A nanobody against a periplasmic mercuric transport protein

An aspartate on an exposed strand, met by a binder arginine and lysine, was the most distinctive residue of this site on the mercuric transport protein periplasmic component from Candidatus Thioglobus sp. The structures here were predicted, and every effect on binding was a computational judgement of the modelled interface, with nothing measured.

The target sequence, possibly one domain of the protein: MLCMMLLVGGSAVALEKLKMVSLAVPTMNCAMCPITVSKSLMNIPGVQIVDAQLEEGIVQVSFNDQVTGIDAMTYATKMAGYPSYLIKE

The starting nanobody: QVQLVESGGGLVQAGGSLRLSCAASGSTSSIFLIGWYRQAPGKERELVAAILIRRDKTYYADSVKGRFTISRDNAKNTVYLQMNSLKPEDTAVYYCAAILGHYSDPYWGQGTQVTVSS

Here is the predicted structure of the unmutated complex.
């Protein structure tokens, strides 16, 4: 019985649920840092567009939230040496 | 709310060109990204090209790099996809999508058919 109880959980049935989030990456402070951060996120299935902004210390990620989520993203940047956290709003 | 209208699709011979338009209307000032996606019969929808509106930064799928160009006309709230050197493998329904804000659902157009004959 794979996830049957979640079928009532609303309207999240769309196969192409594209979202955008911003992650703060406070240790991203070198010329090569955005490249490493971007590659770590682009390796995640479901991530489509990554825009690492060195001067702002953030990365914006467009992704399919039916395939991946924020926990996978913050884990990937952490494992690449760049801990990140979700910027709310 | 945003409405997207695609146009410019059609039938074209391999090696030819088409220009797709995505006209955005409504509350367009908050659009973060407009992208072109395509879905061939029996395949999953895939990203083709995208433009970050406020940063004017572009992204392309590897399969279209050097052949397709995404651009925008600020005055008309319109994003274009110039498709050159078309191949039969480019045959698909092309959709434009707009992502407005943080963790929001995208708005999708209705799609426009592109057919490339051998």
């Amino acid at each position: 019985m794979l996830c049957m109880m979640l079928l009532v959980g609303g309207s999240a049935v769309a196969l192409e649920k594209l979202k955008m989030v911003s992650l703060a990456v406070p240790t991203m402070n070198c010329a090569m840092c955005p490249i490493t951060v971007s590659k770590s996120l682009m390796n995640i299935p479901g991530v489509q567009i990554v825009d690492a902004q060195l001067e702002e210390g953030i990365v914006q990620v467009s992704f399919n939230d039916q395939v991946t989520g924020i926990d996978a993203m913050t884990y990937a940047t952490k494992m690449a040496g760049y801990p990140s956290y979700l910027i709310k709003e | 709310q945003v409405q997207l209208v695609e146009s410019g699709g059609g039938l074209v011979q391999a090696g030819g060109s088409l220009r797709l338009s995505c006209a955005a209307s409504g509350s367009t000032s908050s659009i973060f990204l407009i992208g072109w996606y395509r879905q061939a019969p029996g395949k999953e929808r895939e990203l083709v090209a995208a433009i970050l509106i406020r940063r004017d930064k572009t992204y392309y799928a590897d399969s279209v790099k050097g052949r397709f160009t995404i651009s925008r006309d600020n005055a008309k709230n319109t994003v274009y996809l110039q498709m050159n050197s078309l191949k039969p493998e480019d045959t698909a329904v092309y959709y434009c999508a707009a992502i407005l804000g943080h963790y929001s659902d995208p708005y999708w157009g209705q799609g426009t058919q592109v057919t490339v004959s051998s």

Numbering runs sequentially along each chain and follows no antibody scheme. The aspartate was target D51, approached by L52, R55 and K57 of the binder's CDR2, with binder Y59 alongside on target I49 and V50. CDR3 lay along the target strand from L18 to V21, F32 of CDR1 touched target M20 and Q60, and framework residues reached target E16, L18, Q48 and I49. Each candidate was made from the reference, the best design up to that point, and compared with it.

1. R55Y, in CDR2, was predicted to be harmful. The arginine had rested against target D51 and Q53 and formed a salt bridge with D51. Tyrosine has no positive charge to offer a carboxylate, which may explain the loss, though the candidate could not be placed reliably on the target. The starting design remained the reference.

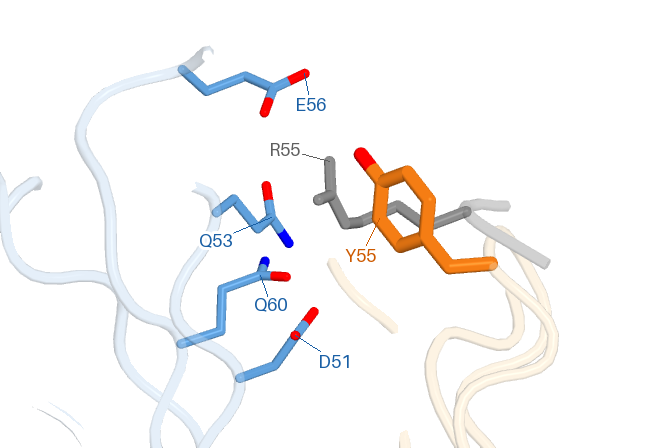
R55Y is shown near target D51, Q53 and Q60, with the old side chain gray, the new one orange and target residues blue. Each close-up shows one of several predicted models, with close polar atoms joined by dashes; the discussion ignores those that don't recur across predictions.

2. With L52F, also in CDR2, predicted binding was weaker. Leucine had packed against target D51, and the phenylalanine version gave no dependable binding geometry. A larger, rigid ring may have fitted poorly where R55 and K57 also converged. Leucine was kept.

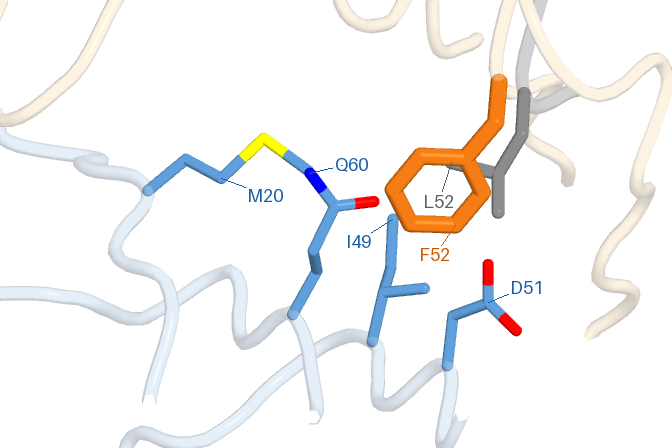
L52F is shown with target M20, I49, D51 and Q60.

3. P106Y, in CDR3, was predicted to be harmless, with no gain either. Proline had lain against target L18. The tyrosine's position on the target was too uncertain to say whether it replaced that contact, and the change was not carried forward.

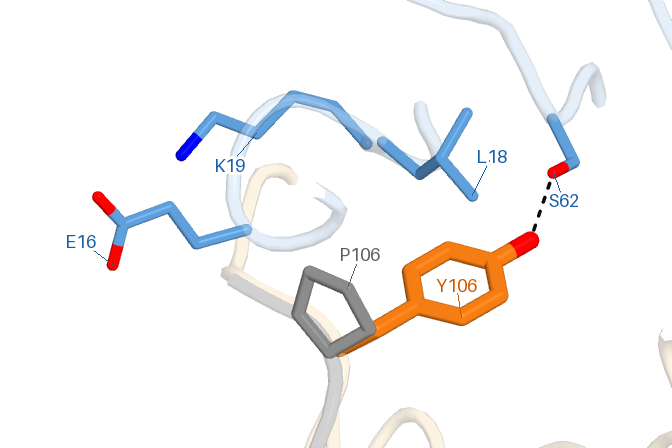
P106Y is shown with target E16, L18, K19 and S62.

4. P106D was predicted to be helpful. The aspartate kept the contact with target L18, hydrogen-bonded to its backbone, and packed against target K17 with a salt bridge. Elsewhere, binder I99 came onto target L18 and binder W108 onto target E16. Proline has neither a backbone NH nor a polar side chain, so aspartate probably made better use of the polar groups where this target loop enters the strand. This candidate became the reference.

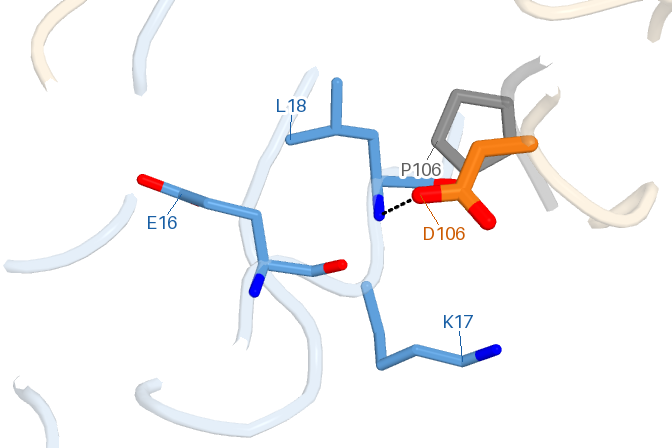
P106D is shown with target E16, K17 and L18.

5. Y59D, in CDR2, made predicted binding much weaker. The tyrosine had covered target I49 and hydrogen-bonded to the backbone of target V50. No trustworthy arrangement emerged with aspartate, but a short, charged side chain would be a poor cover for isoleucine and would bring negative charge toward target D51. Tyrosine stayed.

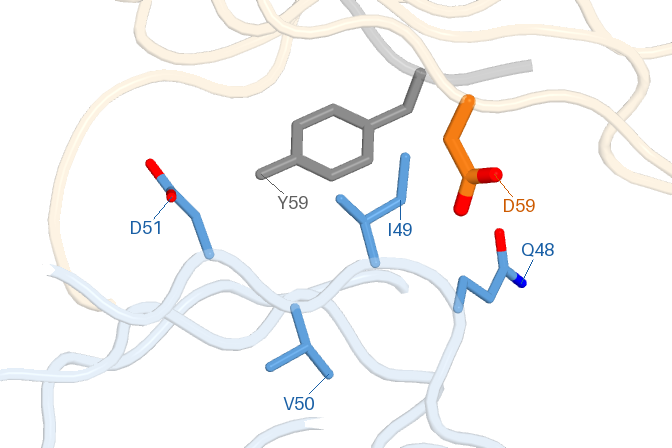
Y59D is shown with target Q48, I49, V50 and D51.

6. D106W was predicted to be very harmful. It removed the aspartate that had paired with target K17 and bonded to the backbone of target L18, and the complex was no longer modelled with confidence. Lost polar contacts and the bulk of the indole could both have contributed. The reference kept D106.

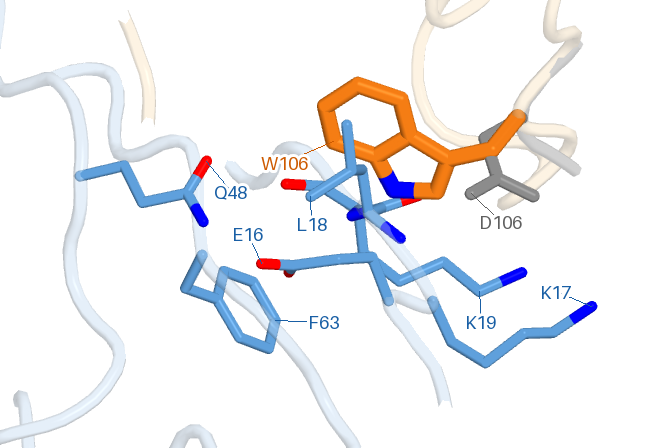
D106W, overlaid on the earlier design's pose, is shown with target K17, L18 and K19.

7. H102D and S104G, made together in CDR3, gave stronger predicted binding. Histidine had touched target V21 and E89 and hydrogen-bonded to the backbone of target I87. Aspartate kept only the E89 contact, putting like charges close together, while glycine preserved serine's backbone hydrogen bond to target K19. Binder R45 gained a salt bridge with target E16 and binder Y103 a hydrogen bond to target D65, although binder Y37 no longer packed on target Q48, nor W108 on E16. The contacts at the changed positions did not explain the improvement. Glycine may have let the loop settle differently, but neither change was tested alone. Both entered the reference.

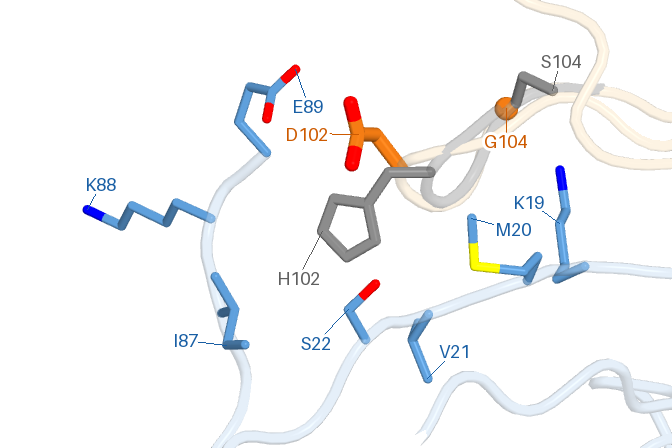
H102D and S104G are shown with target K19, V21, I87 and E89.

8. The pairing of R55S in CDR2 with Y103Q in CDR3 was predicted to be harmful. Serine made no persistent target contact where arginine had bridged to D51. Y103 had nestled among target K19, V21, F63 and I70 and bonded to D65. Glutamine retained the V21 contact and the main-chain pairing with target M20, and made a backbone hydrogen bond to K19, but lost F63, I70 and D65. Either the missing charge or the missing ring could have been responsible, and neither change was kept.

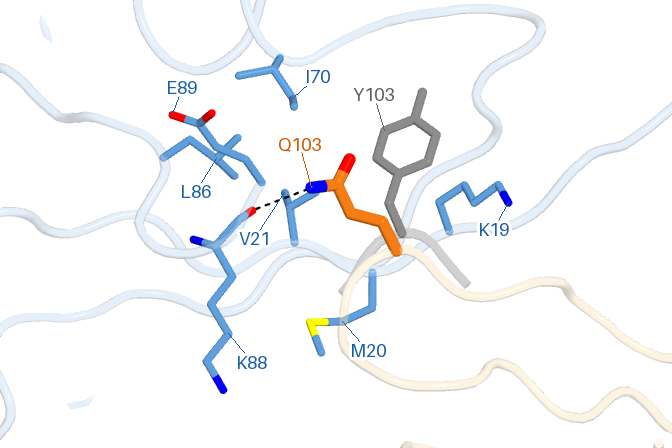
Y103Q is shown with target K19, M20, V21 and I70.

9. Predicted binding was far weaker with I99T, in CDR3. Isoleucine had packed against target L18 and K19. The smaller, more polar threonine presumably covered them less well, though the model was too uncertain to show this. The reference was unchanged.

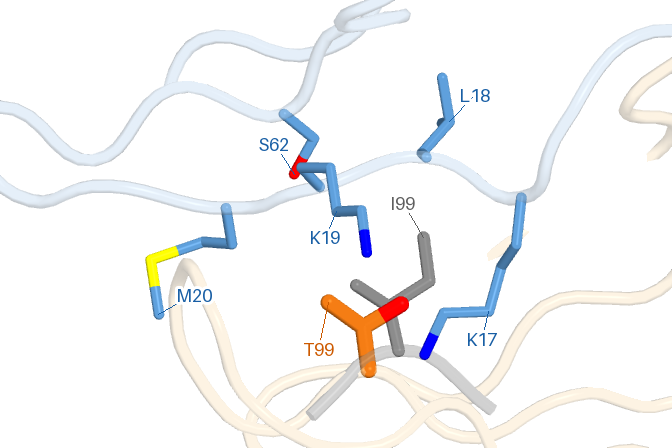
I99T is shown with target L18, K19 and M20.

10. Y59R in CDR2, combined with D102N in CDR3, weakened predicted binding. Arginine bonded to the backbone of target Q48, giving up tyrosine's packing on I49 and its bond to V50. Asparagine removed the like-charge pairing with target E89 and hydrogen-bonded to that residue's backbone. The links from binder R45 to target E16 and from binder Y103 to target D65 also disappeared. Any local benefit of asparagine was apparently outweighed, but the changes could not be separated, and both were dropped.

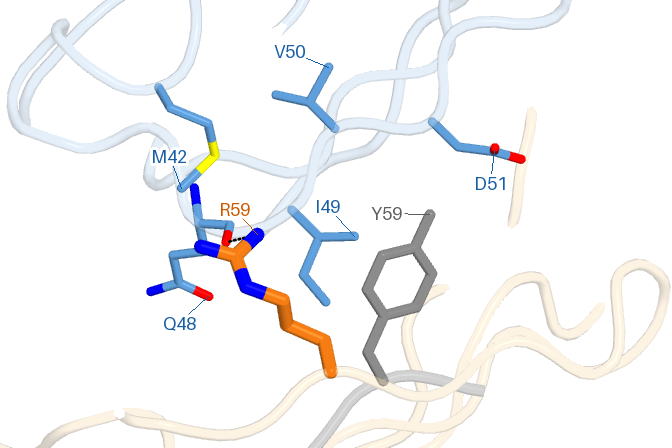
Y59R is shown with target Q48, I49, V50 and D51.

11. Y59R together with D105P, in CDR3, was predicted to be severely harmful. This removed both the tyrosine on target I49 and V50 and the aspartate that had formed a salt bridge with target K19. Proline could also have distorted the loop. With no reliable model of the complex, and neither change tried alone, the loss could not be apportioned. The reference stood.

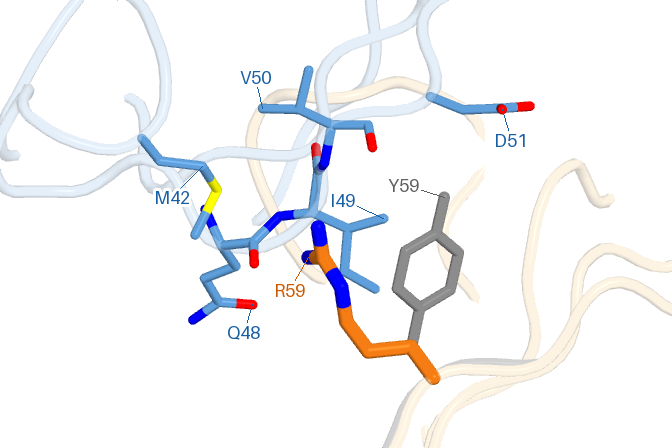
Y59R, overlaid on the earlier design's pose, is shown with target Q48, I49 and V50.

12. Y59D, now in the reference carrying D102 and G104, was predicted to be harmful. The aspartate only grazed target Q48 and I49, where tyrosine had packed on I49 and reached the V50 backbone. Binder R55 also lost its packing on target D51, and binder Y103 its bond to target D65. This supported the idea that the ring's surface and reach mattered, and Y59 was retained.

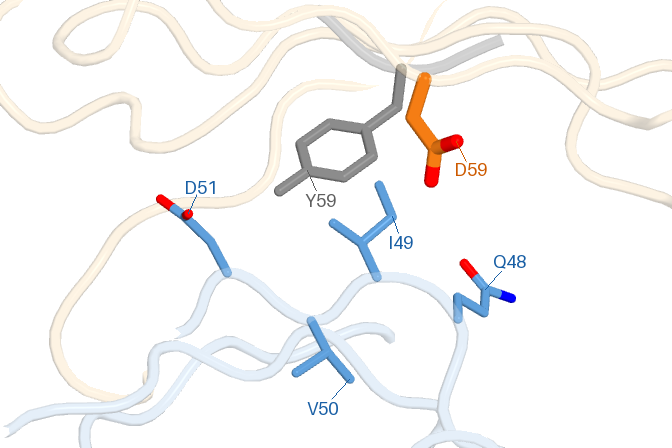
Y59D is shown beside target Q48, I49, V50 and D51.

13. D106I left predicted binding much weaker. Isoleucine packed against target E16 and L18, but aspartate's hydrogen bond to the L18 backbone was gone, as was the salt bridge between binder R45 and target E16. In this reference D106 no longer paired with target K17, so the backbone bond looked the likelier reason for its value. Nonpolar contact did not make up for it, and D106 stayed.

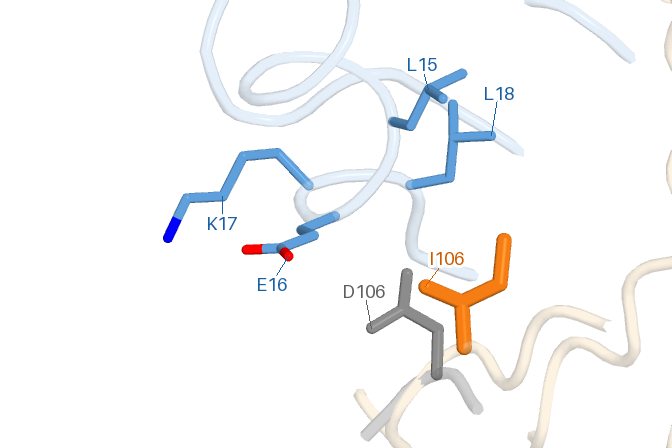
D106I is shown with target E16, K17 and L18.

14. L52K was predicted to be strongly harmful. Lysine kept leucine's packing on target D51 and added a salt bridge to it and a hydrogen bond to target Q60. Around it, however, binder K57 came to pack on D51 while R55 ceased to, and binder Y59 and Y103 lost their bonds to target V50 and D65. Another positive charge probably crowded an aspartate that already had partners. With the phenylalanine result, this suggested a preference for a moderately sized, neutral side chain, and leucine remained.

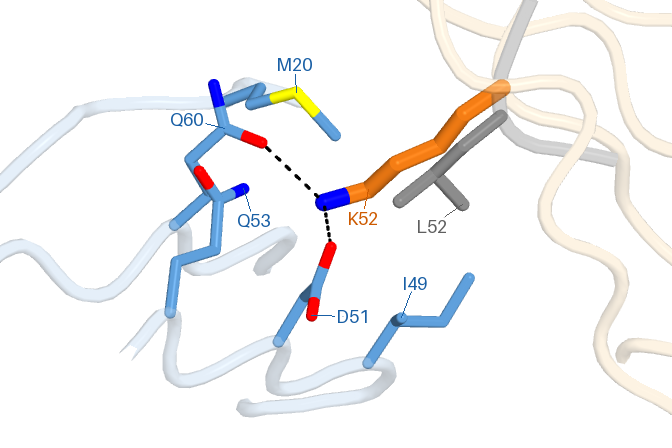
L52K is shown with target D51, Q53 and Q60.

15. G101Y, in CDR3, made predicted binding much stronger. Glycine had scarcely reached target M20, whereas tyrosine packed against it. Methionine's flexible, sulfur-containing side chain sits well against aromatic rings, and the gain plausibly came from covering nonpolar surface that glycine had left open. This candidate became the reference.

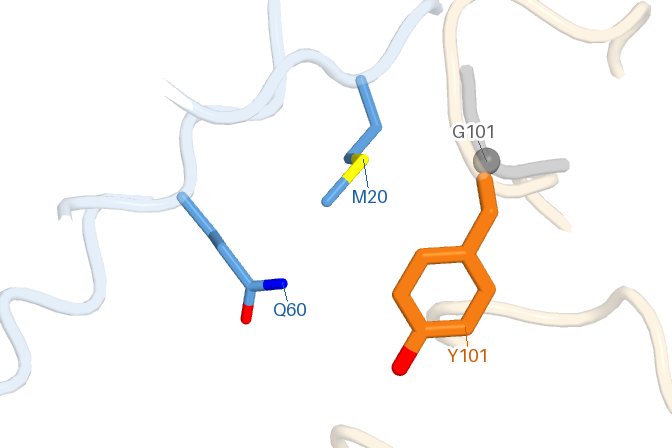
G101Y is shown with target M20 and Q60.

16. F32Y in CDR1, with Y59M in CDR2, was predicted to be very harmful. Phenylalanine had packed on target M20 and Q60, and tyrosine had held target I49 and the V50 backbone. The candidate had no convincing placement on the target. Methionine cannot supply tyrosine's hydroxyl, and the added hydroxyl at position 32 may have been awkward near M20, but neither effect was isolated. Both changes were discarded.

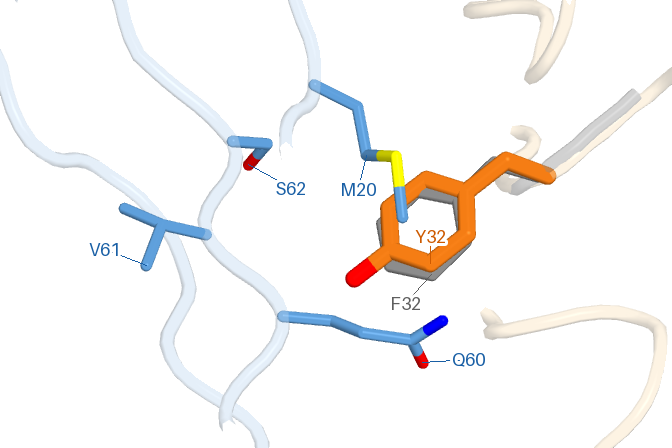
F32Y, overlaid on the earlier design's pose, is shown with target M20 and Q60.

The best design was candidate 15, carrying G101Y, H102D, S104G and P106D, all in CDR3. Its interface was modelled with confidence, and its predicted binding was much stronger than that of the start.

The final sequence: QVQLVESGGGLVQAGGSLRLSCAASGSTSSIFLIGWYRQAPGKERELVAAILIRRDKTYYADSVKGRFTISRDNAKNTVYLQMNSLKPEDTAVYYCAAILYDYGDDYWGQGTQVTVSS

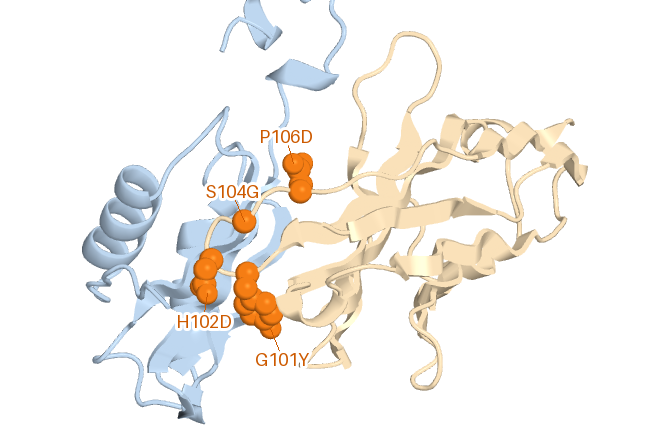
The whole final complex is shown with the target pale blue, the binder pale orange and the side chains that differ from the start as orange spheres.

The predictions favored a binder whose CDR3 followed the target strand from L18 to V21, making backbone hydrogen bonds and covering the nonpolar side chains. That meant an aromatic ring at binder 101 on target M20, a hydrophobic isoleucine at 99 on target L18 and K19, and a small polar aspartate at 106 for the L18 backbone. Binder D102 and G104 were favored only as a pair. Binder F32 on target M20, Y103 against target F63 and I70, and D105 opposite target K19 belonged to the best interface, though none was changed alone.

In CDR2, the predictions favored arginine at 55 for target D51, a neutral leucine beside it at 52, and tyrosine at 59 for target I49 and the V50 backbone. They argued against a ring or an extra positive charge at 52, loss of the charge at 55, a smaller polar residue at 99, and large hydrophobic replacements for D106. Every candidate that replaced Y59 had weaker predicted binding.